# Redesigning a minibinder against a tetratricopeptide repeat protein

The surface covered by the binder was a mostly helical patch on a tetratricopeptide repeat protein from Bacteroidota. Aromatic and aliphatic side chains ran through its middle, with polar and charged groups around the edges.

Target sequence: MKDELNGSLVMVIDRQNPGAAARIGLMGEINIDQNSAHVSFGDLHREIVDANDIRVLKDRSSLYRDLLSKTADIDLGDFKTLFKINMLQDRGDPASILEAYHLLQNNPSAINSATDILSDFQRATQPLHPEALKVFSR

Starting binder, 92 residues: SKEEEFKEIVKHFSQILINYLDENKDSEDLKLTDEQIEKIKNFFERILEIADMPKDELIKEIDKYFEEEADEFGEFKDKIKKLFDKMKKLFQ

Structure prediction before any mutation:
């Protein structure tokens, strides 16, 4: 878990300052005990960010499934954004993933549909048995 | 152009759905029979064969193939129809 997300591009949205622009950074060390992670924003600017303020793109297959099953319920503009994000995820290279986050910066209404909150992801991936817990709790 | 973008999206969606069905054919959550899965895959494979047609002709052929076969798609019929309707609206 921790190693799989290290170096991932993430979006940071400050819940305590909702007018602030969403930021895109590289996530580093995750601290499960403090419910936080290190995020680098370039120019050696790094912050410790609350996991509830960190958003990660949904799994490609999960987003595709949502697009197919919820087509009628999704606003047309959001649908276009989400579809483009899903195509960029299929390419998978860092530049494509960065572009996907830029699309969300430009269409914030799609953010909740396109991303998971890191804190929710950590809870969902906590192991169902002790050996897996030891591996991911580091 | 909108025409090239439409063709690219149709190709991409078609290939992704075929791959998705192959990856999930044994999943109980899919709720499709093997026969339905094959019919849906064949439909999108036909679309991939003609995906370089001009946009308006491609749309007509997609609609024709859908009308001919969609009753065989099970729960995916309505989902696929809604998705194509939205794609057409985006690229009017």

Two binder helices met this patch. Helix 1 lay against target Y64, L68, F83 and M87, while helix 4 reached from target L68 and T71 to L76, F79 and K80. Each step made one or two swaps in the current lead, meaning the best design so far. All structures and outcomes here came from computational prediction and assessment of the interface, not from measurement.

## Step 1: I16->L

When I16->L was put into the binder, predicted affinity held. Both isomers rested against target Y64 from helix 1, suggesting that this contact was indifferent to where the side chain branched. The starting design remained the lead.

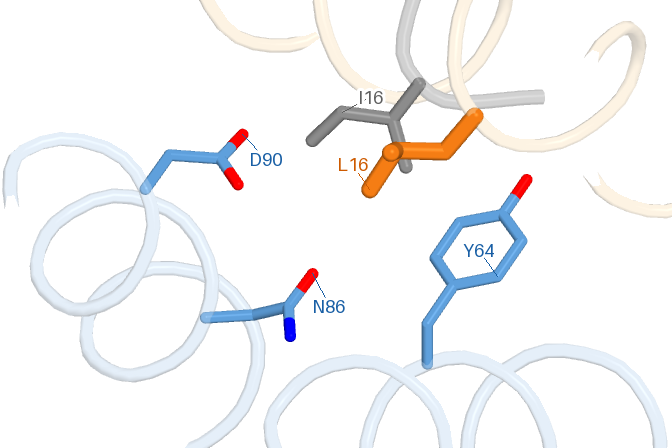
I16->L near target Y64, N86 and D90, with the old side chain gray, the new one orange and target residues blue. In every panel, a dashed line is a polar contact in that particular model; some don't hold up in repeat predictions, and the text doesn't count them.

## Step 2: E5->Y and L17->Y

This variant was predicted to be a looser binder than the current lead. On helix 1, E5 had formed a salt bridge with target K84, and L17 had touched target Y64. Neither tyrosine could be placed reliably, so lost charge pairing and crowding were only possible explanations. Both swaps were dropped.

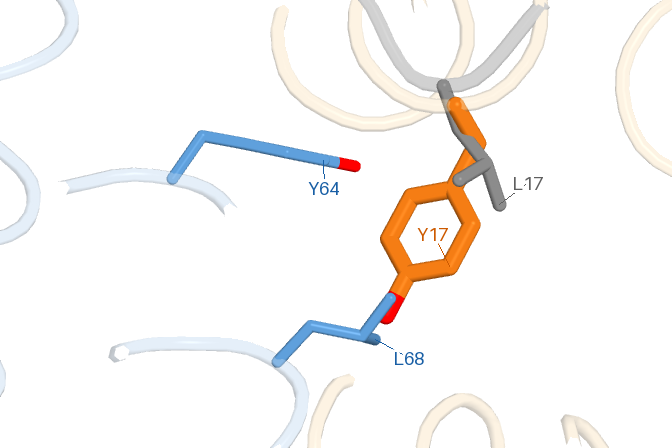
L17->Y, overlaid on the earlier design's pose, beside target Y64 and L68.

## Step 3: L83->I and M87->L

Relative to the current lead, this variant was predicted to bind better. On helix 4, L83 had contacted target F79, whereas isoleucine also reached target L68 and T71. Binder M87 had lacked a steady partner, and its replacement grazed target F79. Broader nonpolar packing may have helped, although neither swap could be credited alone. Both were carried forward.

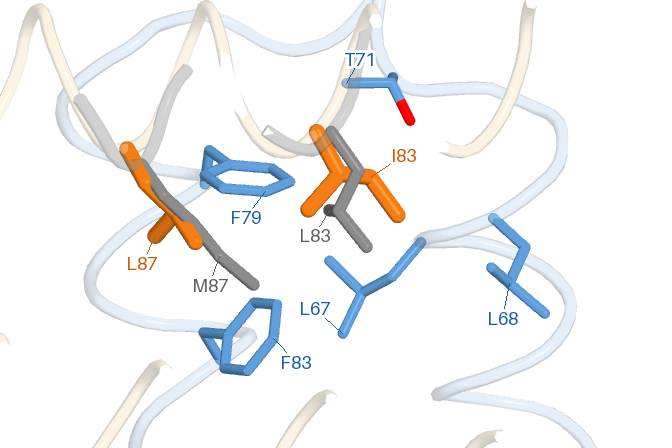
L83->I and M87->L among target L67, L68, T71, F79 and F83.

## Step 4: F13->L and L90->R

Predicted affinity decreased sharply following these swaps. Binder F13 had lain against target L68 and F83, and binder L90 against target L76, F79 and K80. No dependable bound arrangement emerged. Removing a ring and bringing positive charge to a greasy patch beside a lysine were both plausible costs. Neither swap was kept.

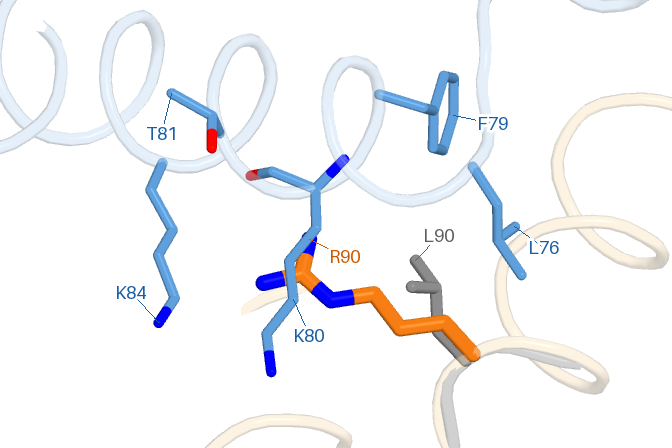
L90->R, overlaid on the earlier design's pose, near target L76, F79 and K80.

## Step 5: H12->F and K82->Q

With H12->F and K82->Q in the binder, modelled affinity stayed level. Phenylalanine kept the histidine's neighbours, target F83, N86, M87 and D90, but could not make its hydrogen bond to N86. Glutamine touched target T71 as lysine had. The largely preserved contacts fitted the even result, and the lead was unchanged.

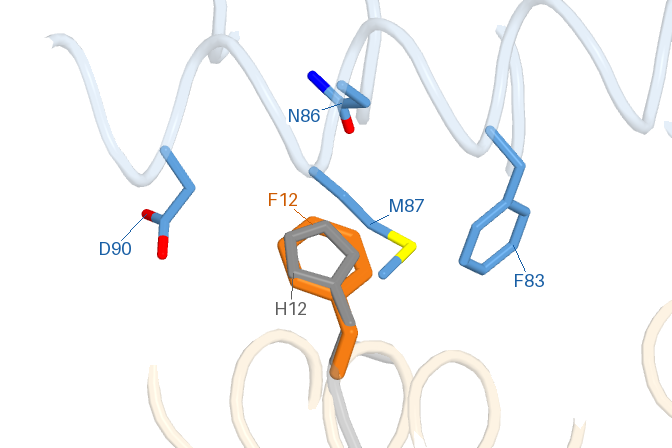
H12->F beside target F83, N86, M87 and D90.

## Step 6: Y20->I and L90->V

The resulting binder was expected to be far looser than the current lead. Binder Y20 had met target Y64, and binder L90 had covered target L76, F79 and K80. Smaller side chains may have fallen short at both ends of the patch, but the modelled complex was too uncertain to tell. The pair was discarded.

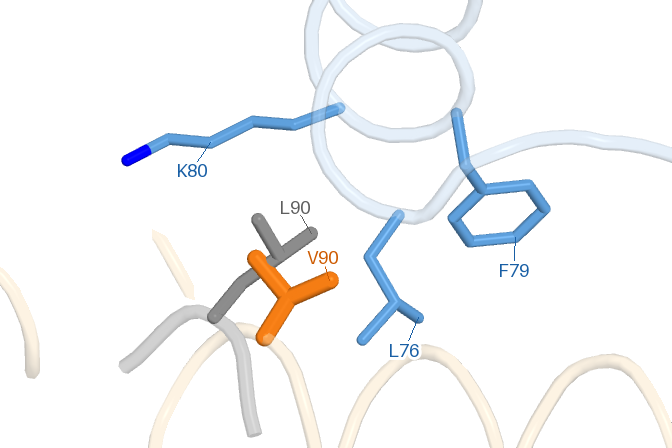
L90->V with target L76, F79 and K80.

## Step 7: K79->F

Compared with the current lead, the K79->F variant was predicted to bind much worse. The helix 4 lysine had only brushed target L68 and S69, and the variant had no reliable placement on the target. Such light contacts did not explain so large a loss. Lysine stayed.

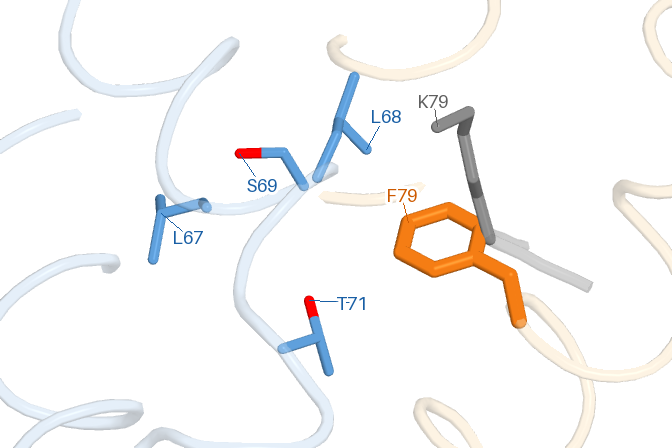
K79->F near target L67, L68, S69 and T71.

## Step 8: I16->S

Computed affinity increased following I16->S. Serine still touched target Y64, while binder Y20 gained a contact with target L68 and binder F13 lost one. Since leucine at position 16 had made little difference, a smaller or more polar residue may have let helix 1 settle better around the target tyrosine. This became the current lead.

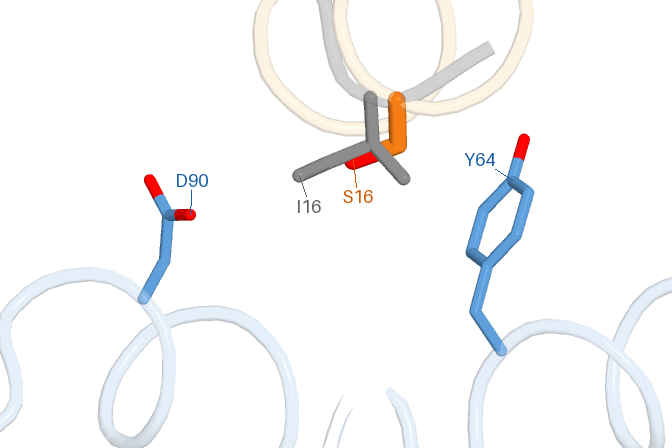
I16->S beside target Y64 and D90.

## Step 9: F13->L

When F13->L went into the binder alone, predicted affinity fell. Leucine preserved both the backbone hydrogen bond to target Y64 and the packing against target Y64 and F83. The contacts therefore did not explain the decline, though a flat ring may have fitted those aromatic neighbours better. Phenylalanine was retained.

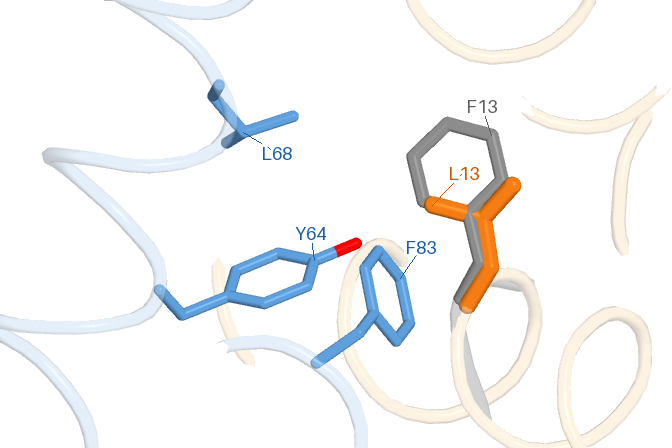
F13->L among target Y64, L68 and F83.

## Step 10: Y20->W and I83->E

This variant was expected to bind far more loosely than the current lead. Binder Y20 had rested on target Y64 and L68, and binder I83 on target L68, T71 and F79. The new complex could not be modelled with confidence. Burying a carboxylate among nonpolar groups is usually costly, but the bulky tryptophan could also have contributed. Both were rejected.

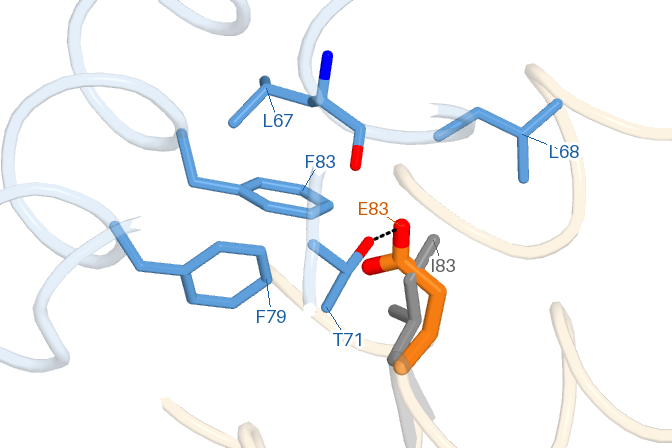
I83->E facing target L67, L68, T71, F79 and F83.

## Step 11: I9->L and I83->Y

Relative to the current lead, this variant was computed to bind far worse. Leucine kept the contacts of binder I9 with target F83 and M87. Tyrosine gained target L67 and F83 but gave up T71, while binder L17 and Y20 lost target L68. The large ring may have disturbed helix 1, although its effect was not isolated. The lead stood.

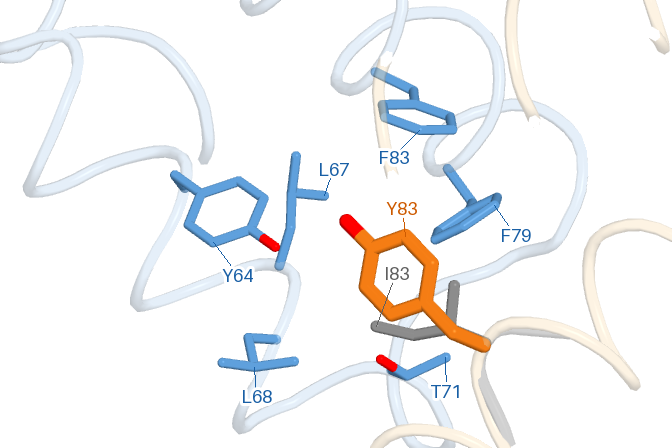
I83->Y among target Y64, L67, L68, T71, F79 and F83.

## Step 12: F13->V and F76->W

Expected affinity dropped steeply after these swaps. Binder F13 had engaged target Y64 and F83, whereas binder F76, on helix 4, had only skimmed target L68. Losing the ring at position 13 echoed step 9, but without a trustworthy structure or separate tests, the tryptophan remained a suspect too. Neither was adopted.

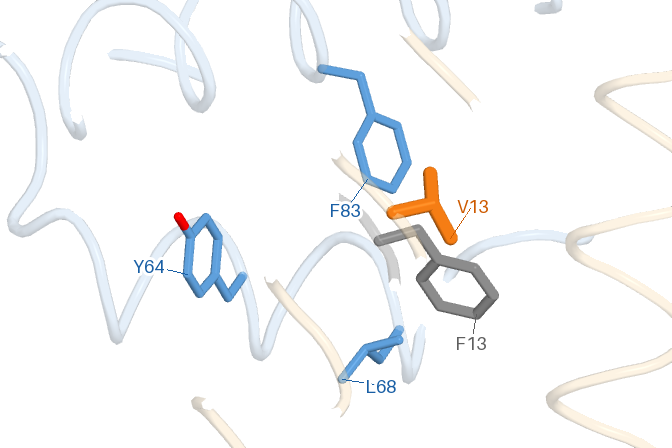
F13->V with target Y64, L68 and F83.

## Step 13: F76->Y and I83->L

Putting F76->Y and I83->L into the binder lowered its predicted affinity. Tyrosine made fuller contact with target L68, but the restored leucine lost target L68 and T71, keeping only F79. Binder L17 and Y20 also parted from target L68, and binder E5 lost a salt bridge to target K80. This supported isoleucine at position 83 without proving its role. The pair was set aside.

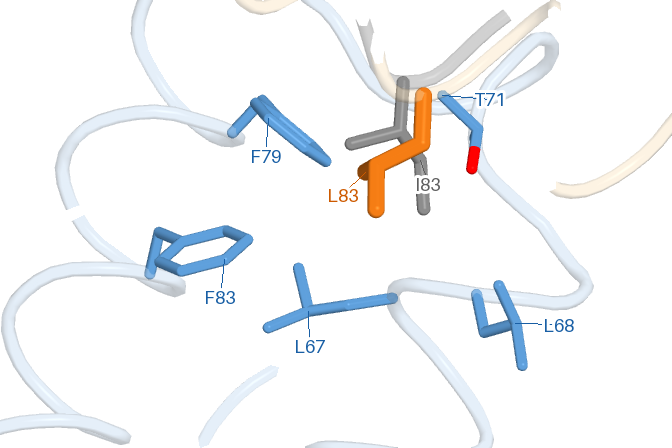
I83->L near target L67, L68, T71, F79 and F83.

## Step 14: K82->M

The K82->M binder was predicted to be on par with the current lead. From helix 4, methionine touched target A72 as well as the lysine's partner, target T71. The extra contact brought no evident benefit, so lysine remained.

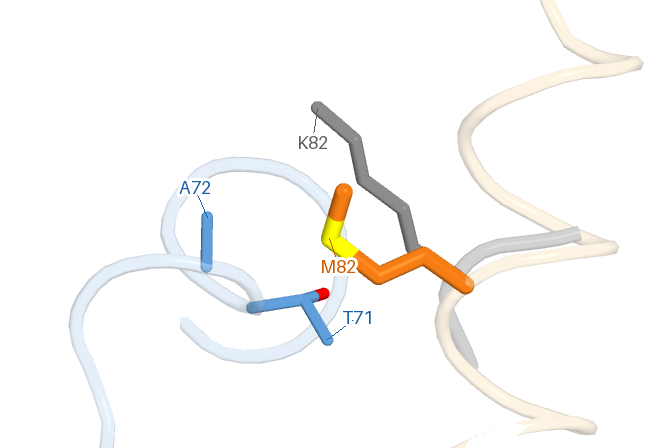
K82->M beside target T71 and A72.

## Step 15: E45->R and K82->N

Compared with the current lead, this variant was expected to bind better. Binder position 45, on helix 2, had no steady target contact with either charge, and asparagine touched target T71 just as lysine had. The contacts left the gain unexplained, and it could not be assigned to either swap. Both entered the lead.

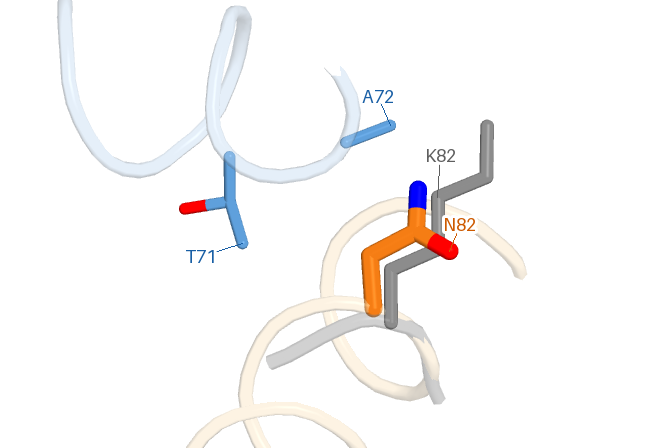
K82->N beside target T71 and A72.

## Step 16: L87->Y

Predicted affinity decreased greatly following L87->Y. The binder's leucine had contacted target F79, and tyrosine reached target F83 too. Elsewhere, binder E23 gained a hydrogen bond to target S61. These additions did not account for the loss; perhaps the bulky ring or its hydroxyl sat poorly against the two phenylalanines. Leucine was kept.

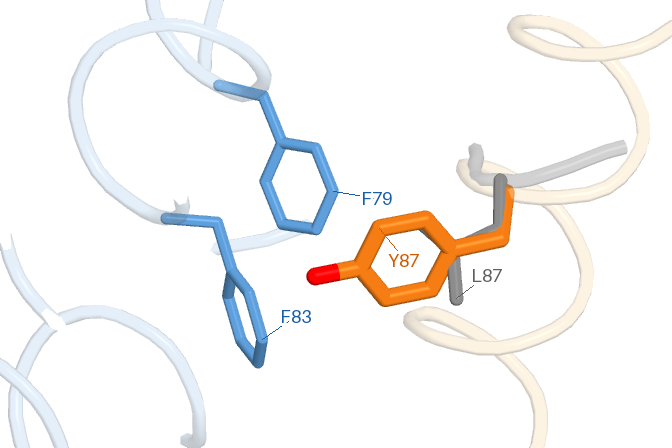
L87->Y against target F79 and F83.

## Step 17: K86->I

When K86->I was introduced, modelled affinity fell sharply. The helix 4 lysine had hydrogen-bonded to the backbone of target T71 while lying along target T71, L76 and F79. Isoleucine lost that bond and the L76 contact, and binder L87 and L90 came away from target F79. Lysine apparently supplied both a long nonpolar stem and a polar tip, which a short, branched residue could not match. The swap was dropped.

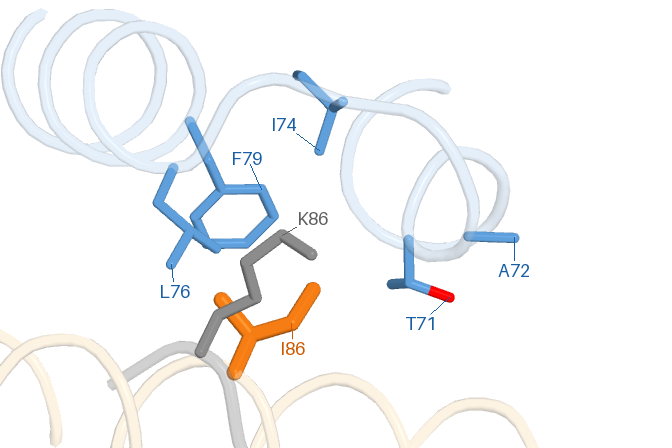
K86->I among target T71, A72, I74, L76 and F79.

## Step 18: I9->M

The I9->M binder was predicted to be tighter than the current lead. On helix 1, methionine kept the contacts with target F83 and M87 and added target K84. Binder N82 also gained target A72, and binder L87 gained target F83. A longer, flexible side chain may have followed this surface more closely. The swap was carried forward.

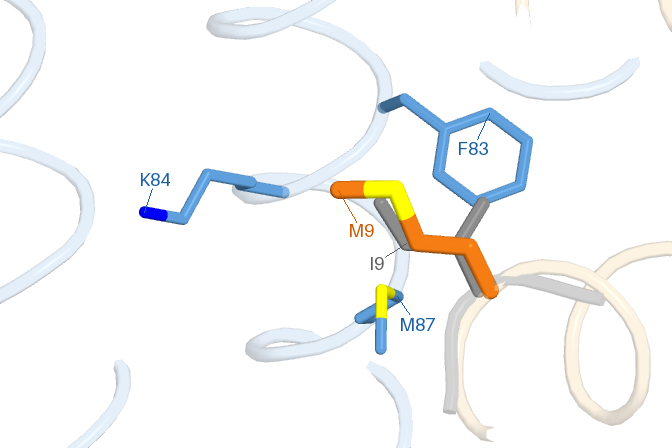
I9->M beside target F83, K84 and M87.

## The design with I9->M, I16->S, E45->R, K82->N, L83->I and M87->L

The lead after step 18 was the best design overall. It was predicted to bind far better than the start, and its interface was modelled with confidence.

Final sequence: SKEEEFKEMVKHFSQSLINYLDENKDSEDLKLTDEQIEKIKNFFRRILEIADMPKDELIKEIDKYFEEEADEFGEFKDKIKNIFDKLKKLFQ

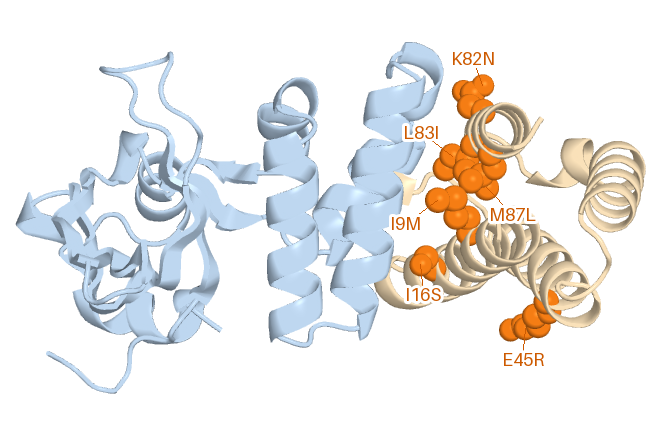
The whole final complex, with the target pale blue, the binder pale orange and side chains that differ from the start as orange spheres.

## What this target wants from a binder

On binder helix 1, the predictions favored flexible methionine at position 9 against target F83, K84 and M87, an aromatic ring at 13 against target Y64 and F83, and small serine at 16 beside target Y64. Each preference rested on a single swap. Binder L17 and Y20 covered target Y64 and L68, though they were changed only in paired swaps. At the edges, binder E5 and E23 formed salt bridges with target K84 and R60, respectively.

On binder helix 4, the predictions favored medium-sized aliphatic residues: I83 against target L68 and T71, L87 against target F79 and F83, and L90 against target L76, F79 and K80. The evidence for positions 83 and 90 came only from pairs. Lysine suited binder position 86, where it combined packing with hydrogen bonds to the target backbone. Binder positions 12 and 82 appeared more tolerant, and N82 was favored together with R45.

The clearest binder swaps to avoid were K79->F, K86->I and L87->Y, followed by F13->L. Pairs that put charge or a large ring at position 83, or arginine or valine at 90, were also strongly disfavored. Overall, the predictions favored side chains sized to their sites, and added bulk or extra contacts did not reliably raise expected affinity.